Client: How does an antibody fit a surface where hydrophobic side chains lie among charged ones? The target is ribosome-binding factor A from Gammaproteobacteria: MRSRQRLYQRPKHFGRELRVADFIQKELADLLRNKVRDPRINASELSVPEVKVSRDLAYADVYVARFLEHPTPTDPTDETVLDVLQRAAGFFRSELAARHSMRTTPELRFHLDRTEAEARRIEELLAQVRRA

The starting Fv, numbered sequentially along each chain, is: VH: QVQLQQPGTDLVKPGASVKLSCKASGYIIEDYPIHWVKQRPGQGLEWIGNILALLNIINQNEKFKNKATLTVDKSSSTAYMHLSSLTSEDSAVYYCAIKQDSLNYWGQGTTLTVSS VL: DIVMTQSQKFMSTSVGDRVSVTCKASQNVGNLVAWYQQKPGQSPKALIYSASNRHSGVPDRFTGSGSGTDFTLTISDVQSEDLTEYFCEQYSSSLSTFGGGTKLEIK

Here is the predicted structure of the unmutated complex.
């Protein structure tokens, strides 16, 4: 076994939850863009700014941000989008497992990240304010 | 309790089409992928494809691309597989199944006979 | 397509024996392999998922093992009702495939 105790060398498992989080973030974005065909899930209006994976790799907390450039009354609510994603969590977990032959894939828990939506709303309001 | 109900037999002529049904109970049909599997007499299992209505996702074996069309009717909780341009090679038992960790809920299968 | 090969179509065994059914994938499928039992005239029954996890209600004598490309279903203390057909399945991609099947027969 090549266990190393060098000051600046990290054990492979030390960053494993971070590497899994990066993988999930990237692959979920791809799945949303290229696999999902439901109009409630529009990849151009969704992002996954953050994924947090538990140290035991049992859970992944997936933060989803949504921004509608031109909202309409027929657009689904944030809560509807979150509900669809959470109901599909088992499907996404299976697709992630297929893309990375890992022994286990974390269970997905979806959350709404309002931070980017607030920032974009402020930027939009500032763009509407014209100063001569 | 999850159950998938399929008609037991269907007899059709070559060149015709047929729409095989798979009625689900005990769960919300749109929330789980429904898989279709073909088994010719004395032969193994052949995966045809699946459909997840919740996200409008269909995956299909290329061999069946021009043979089978998968749909779900949410109001009747019924999945359908439409088989076109039937030949004797389409004579088989066709199963529907639901995947959770594996294909752990199966219909009883429909025996399709294509006879001239 | 990922090909799943069960090299022996028939295997002879006796009640009380230990028998192993093998399945080889044409490429790395991780542990995303399931095993099914099918009795004549019946639908397949899921035995094993994720290569080694037994489904609820499946007897302890059924054991799955392997990862990558080589997978094994082992039946210890074979019972008469186990003398039937077994299929492996890979689901490592959006396109699932089954092995050709292995029939266990009385020796």
């Amino acid at each position: 076994m090549r266990s190393r105790q060098r000051l600046y060398q990290r054990p492979k498992h030390f960053g494993r939850e971070l590497r899994v989080a990066d993988f999930i973030q990237k692959e979920l974005a791809d799945l949303l863009r290229n696999k999902v065909r439901d109009p409630r899930i529009n990849a151009s209006e969704l992002s996954v700014p953050e994924v947090k994976v538990s140290r035991d790799l049992a859970y992944a907390d997936v933060y989803v941000a949504r921004f509608l450039e031109h909202p309409t009354p027929t657009d689904p609510t944030d809560e509807t989008v979150l509900d669809v994603l959470q109901r599909a969590a088992g499907f996404f977990r299976s697709e992630l497992a297929a893309r990375h032959s890992m022994r286990t894939t974390p269970e997905l828990r979806f959350h709404l990240d309002r931070t980017e939506a607030e920032a974009r709303r402020i930027e939009e309001l500032l763009a509407q304010v014209r100063r001569a | 309790q999850v159950q998938l109900q399929q008609p037991g037999t269907d007899l059709v002529k070559p060149g015709a089409s047929v729409k095989l049904s798979c009625k689900a109970s005990g769960y919300i049909i749109e929330d789980y992928p429904i898989h279709w599997v073909k088994q010719r007499p004395g032969q193994g299992l052949e995966w045809i494809g699946n459909i997840l209505a919740l996200l409008n996702i269909i995956n299909q074996n290329e061999k069946f691309k021009n043979k089978a069309t998968l749909t779900v009717d949410k109001s009747s909780s019924t999945a359908y597989m439409h088989l076109s341009s039937l030949t004797s090679e389409d004579s088989a038992v066709y199963y529907c199944a639901i995947k959770q960790d594996s294909l752990n809920y199966w219909g009883q299968g429909t025996t399709l006979t294509v006879s001239s | 397509d990922i090909v799943m090969t069960q090299s022996q179509k028939f295997m002879s065994t006796s009640v009380g024996d230990r028998v192993s059914v093998t399945c080889k994938a044409s490429q790395n499928v991780g542990n995303l392999v399931a095993w099914y039992q099918q009795k004549p005239g019946q639908s397949p029954k899921a035995l094993i998922y994720s290569a080694s996890n037994r489904h609820s209600g499946v007897p302890d004598r059924f054991t799955g093992s392997g990862s990558g490309t080589d997978f094994t279903l082992t039946i210890s203390d074979v019972q008469s009702e186990d003398l039937t057909e077994y299929f492996c399945e890979q689901y490592s991609s959006s396109l699932s495939t089954f092995g050709g099947g292995t029939k266990l027969e009385i020796k």

Consultant: It has to cover nonpolar groups while leaving charges paired or in water. Initially, VH L52, L55 and I57 gather around target F91, and VH E30 and D31 form salt bridges with target R87. All structures and outcomes here are computed, so gains and losses describe predictions rather than measured affinities. Each trial alters the best design so far, called the template.

Client: What does VH L52F do in CDR-H2?

Consultant: It gives a predicted gain and enters the template. Leucine rests against target F91, while phenylalanine reaches A88 too. The broader ring probably covers this nonpolar helix face more fully.

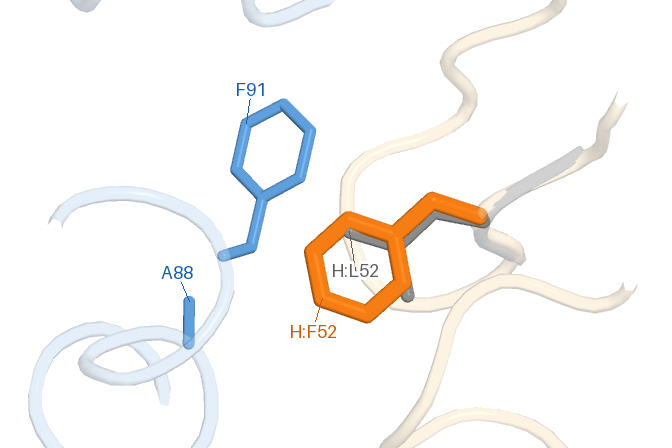
VH L52F is shown with the old side chain in gray, the new in orange, and target A88 and F91 in blue. Here and below, any dashes link polar atoms that lie close in one sampled model; the text goes by what most predictions agree on, which may be fewer bonds.

Client: And VL S94D, in CDR-L3?

Consultant: Another predicted gain, also carried forward. Serine only grazes target K35, whereas aspartate forms a salt bridge with it. That attraction apparently outweighs repulsion from nearby target E95.

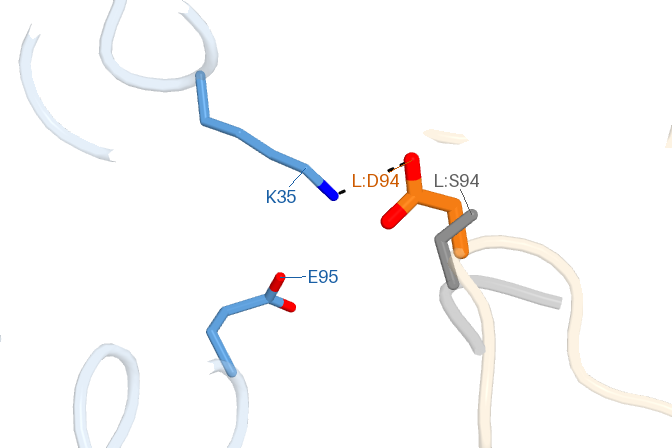
VL S94D appears with target K35 and E95.

Client: What about combining VH Q100E with VL G30R and D94S?

Consultant: That is a predicted loss, so the template stands. VH position 100 in CDR-H3 brushes target S94 either way, and the CDR-L1 arginine trades a faint contact with target S101 for faint ones with A98 and R99. Reverting VL D94 removes the bridge to target K35, a likely cost given the previous trial.

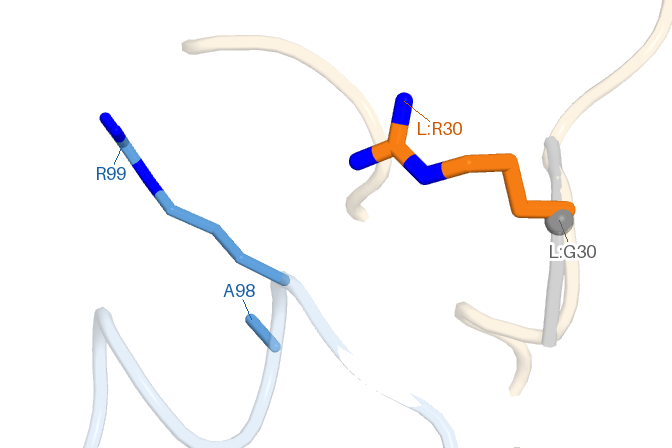
VL G30R is drawn with target A98 and R99, the old binder overlaid on the new pose.

Client: Does VH I34M, in CDR-H1, matter?

Consultant: The prediction is essentially unchanged, and isoleucine stays. Neither side chain makes lasting contact with the target.

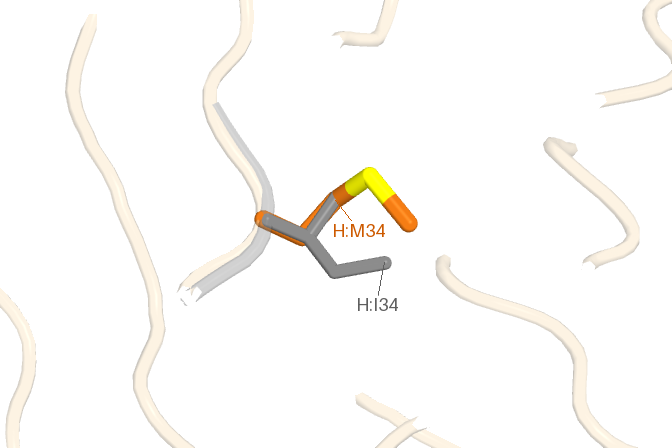
VH I34M has no target residue near enough to draw.

Client: How does VH L54Y fare in CDR-H2?

Consultant: It brings a large predicted loss. Tyrosine keeps leucine's contacts with target V84, R87 and A88 and has a backbone hydrogen bond to R40. However, VH L55 loses its backbone bonds to target R37 and D38, and VH N56 leaves R37. The bulkier ring may displace the loop, costing more than VH P33 recovers by settling against target F91.

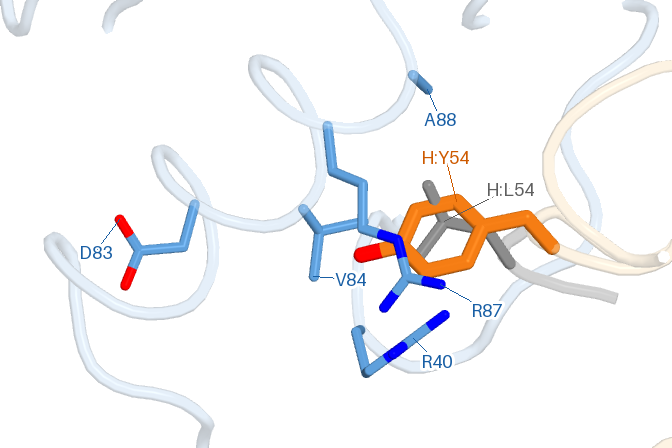
VH L54Y is shown among target R40, D83, V84, R87 and A88.

Client: Suppose VH P33Y and S102Y come together with VL N31H?

Consultant: The predicted gain is large, and all three join the template. In CDR-H1, Y33 lies against target F91, which proline only skimmed. In CDR-H3, Y102 just reaches target R93, where serine had no stable contact. In CDR-L1, H31 replaces asparagine's glancing contacts with packing along target H100 to R103 and a hydrogen bond to the M102 backbone.

The pose also shifts: VH D101 pairs with target R93 and VL S50 bonds to the target R103 backbone, while VH L54 and L55 give up some contacts. No single change can take the credit.

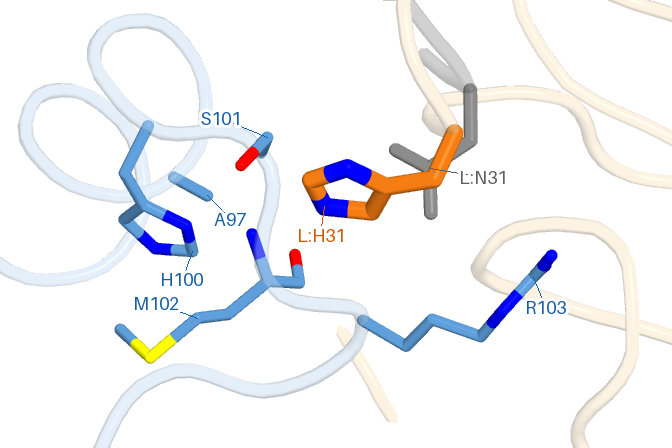
VL N31H appears with target A97, H100, S101, M102 and R103.

Client: What happens with VL N28Y, in CDR-L1?

Consultant: It is neutral in the prediction and is not kept. Asparagine scarcely meets target R2, and tyrosine finds no steady partner.

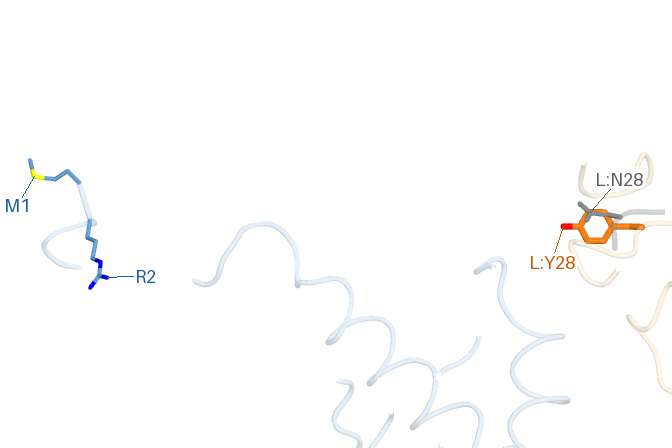
VL N28Y is drawn with target M1 and R2.

Client: And VL H31W, in the same loop?

Consultant: The predicted result is about level, so histidine remains. Tryptophan packs only against target R103, and the hydrogen bonds to the M102 and R103 backbones disappear. The contacts do not explain why this costs so little.

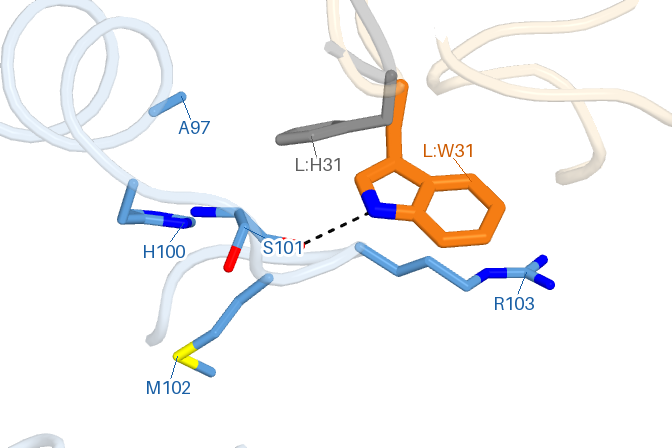
VL H31W is shown beside target A97 and H100 through R103.

Client: What comes of VH D31G, Y33R and F52E together?

Consultant: A large predicted loss. No reliable pose emerges, so the new contacts are unknown. The template's residues pair with target R87 and cover A88 and F91. Removing that acid while replacing both rings with charges plausibly undermines the patch, though the effects cannot be separated.

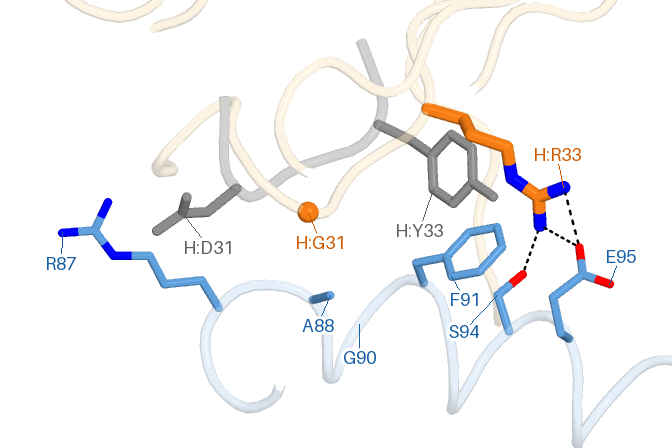
VH Y33R and D31G appear with target R87, A88, G90, F91, S94 and E95.

Client: How about VH F52Y alone?

Consultant: This trial yields a predicted loss. Tyrosine still meets target F91 and hydrogen-bonds to the R87 backbone, but both it and VH L55 lose their packing against target A88. A hydroxyl seems to suit this nonpolar spot poorly, despite new CDR-H3 contacts with target G90, R93 and S94.

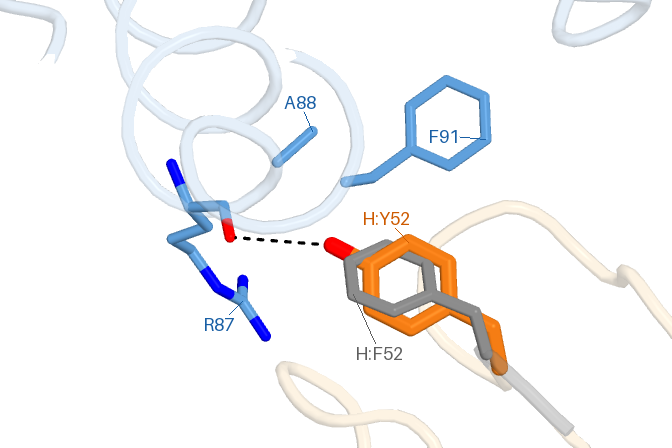
VH F52Y is drawn with target R87, A88 and F91.

Client: And VH D31N, Y33K and L54G as a set?

Consultant: Together they produce a large predicted loss. Asparagine forfeits the salt bridge to target R87, and glycine gives up leucine's packing against R87 and A88. Lysine keeps contact with target F91 and pairs with E95, but that apparently cannot compensate. Each change's share is unresolved.

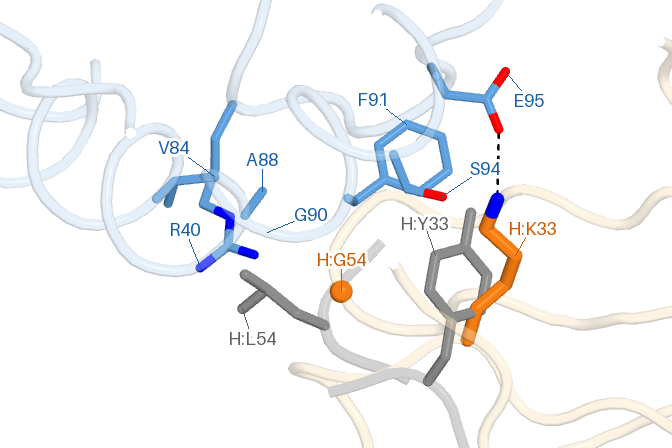
VH L54G and Y33K are shown with target R40, V84, A88, G90, F91, S94 and E95.

Client: What if VH F52Y accompanies VL N28F and N53Y?

Consultant: The predicted loss is again large. VH Y52 exchanges packing on target A88 for the R87 backbone bond, as before. VL F28 loses a faint touch on target R2, while VL Y53 in CDR-L2 firms up a slight contact with target T104. VH F52Y probably contributes, but the contacts leave the extra drop unexplained.

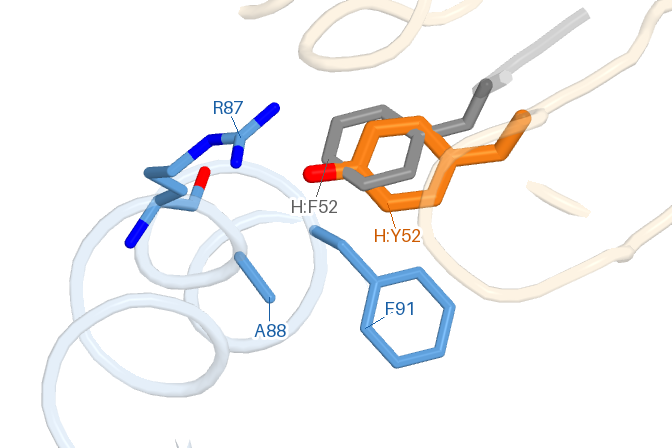
VH F52Y appears beside target R87, A88 and F91.

Client: What does VH Q100K do in CDR-H3?

Consultant: It leads to a predicted loss. Glutamine brushes target G90, while lysine holds no contact. Elsewhere, VL H31, L32 and S50 lose contacts with target S101, A98 and R103, respectively. Added positive charge may unsettle the fit to this arginine-rich site.

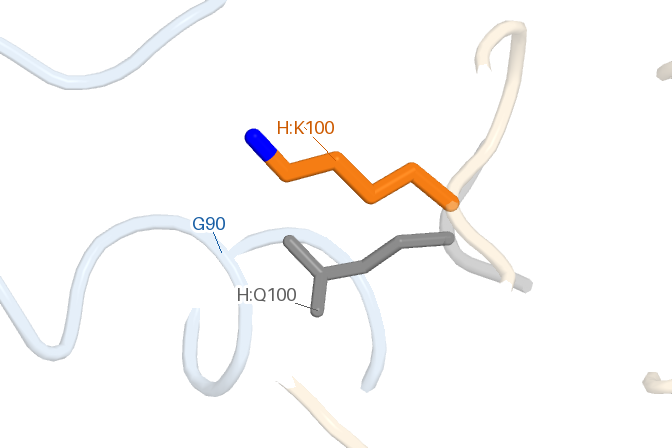
VH Q100K is drawn with target G90.

Client: And VL S92N, in CDR-L3?

Consultant: No real difference is predicted, so serine stays. Either residue merely grazes target A98.

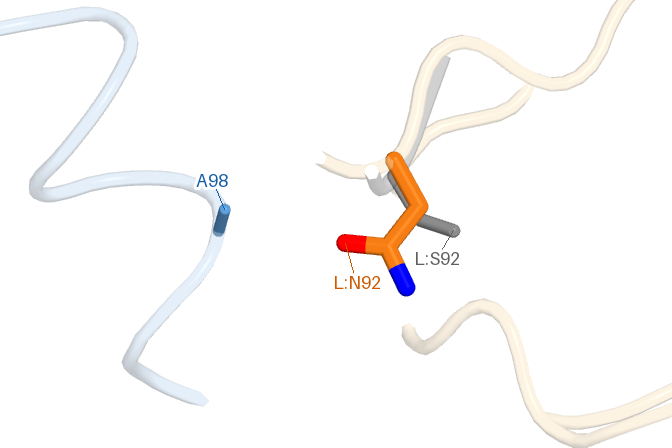
VL S92N is shown with target A98.

Client: How does VH E30W, in CDR-H1, compare with the template?

Consultant: It comes out as a predicted loss. Glutamate's salt bridge to target R87 gives way to a glancing tryptophan contact, suggesting that charge matters more than bulk here.

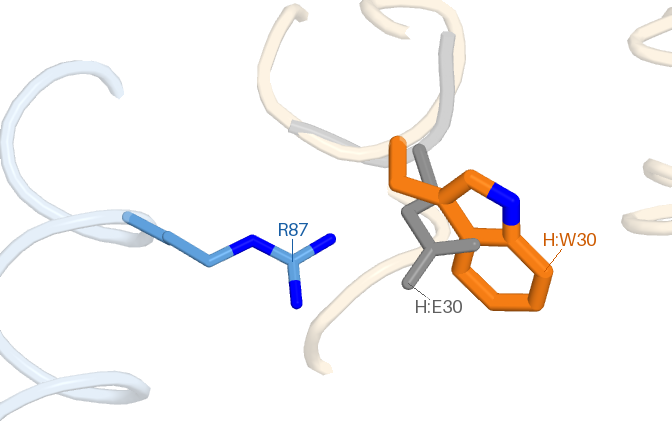
VH E30W appears with target R87.

Client: Which design is best overall?

Consultant: The template carrying VH P33Y, L52F and S102Y with VL N31H and S94D, a large predicted gain over the start with a confidently modelled interface: VH: QVQLQQPGTDLVKPGASVKLSCKASGYIIEDYYIHWVKQRPGQGLEWIGNIFALLNIINQNEKFKNKATLTVDKSSSTAYMHLSSLTSEDSAVYYCAIKQDYLNYWGQGTTLTVSS VL: DIVMTQSQKFMSTSVGDRVSVTCKASQNVGHLVAWYQQKPGQSPKALIYSASNRHSGVPDRFTGSGSGTDFTLTISDVQSEDLTEYFCEQYSSDLSTFGGGTKLEIK

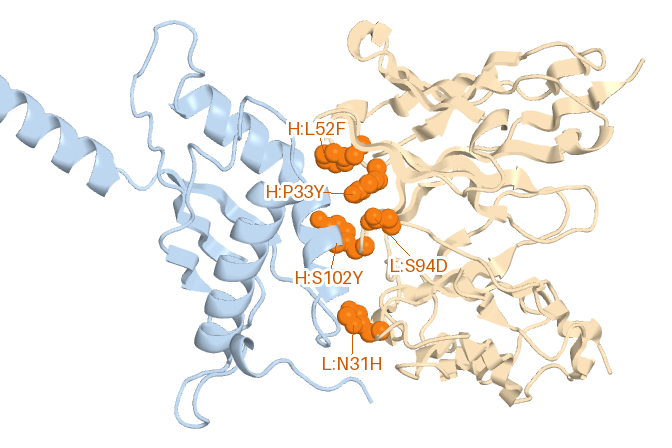
The final complex shows the target in pale blue, the binder in pale orange, and side chains that differ from the start as orange spheres.

Client: So what does this target want from a binder?

Consultant: The predictions favor a hydrophobic cover over target A88 and F91, built from aromatic VH Y33 and F52 and aliphatic L54, L55 and I57. Around it they favor acids facing bases: VH E30 and D31 at target R87, VH D101 at target R93, and VL D94 at target K35. VL L32 covers target A97 and A98, and VL S50, S52 and G66 hydrogen-bond to target R103. VL H31 lines the target's H100 to R103 loop, although tryptophan does about as well.

They disfavor tyrosine at VH 52 or 54, lysine at VH 100, and giving up the salt bridges to target R87 or K35. A new polar contact is no assurance of a predicted gain when existing packing is lost with it.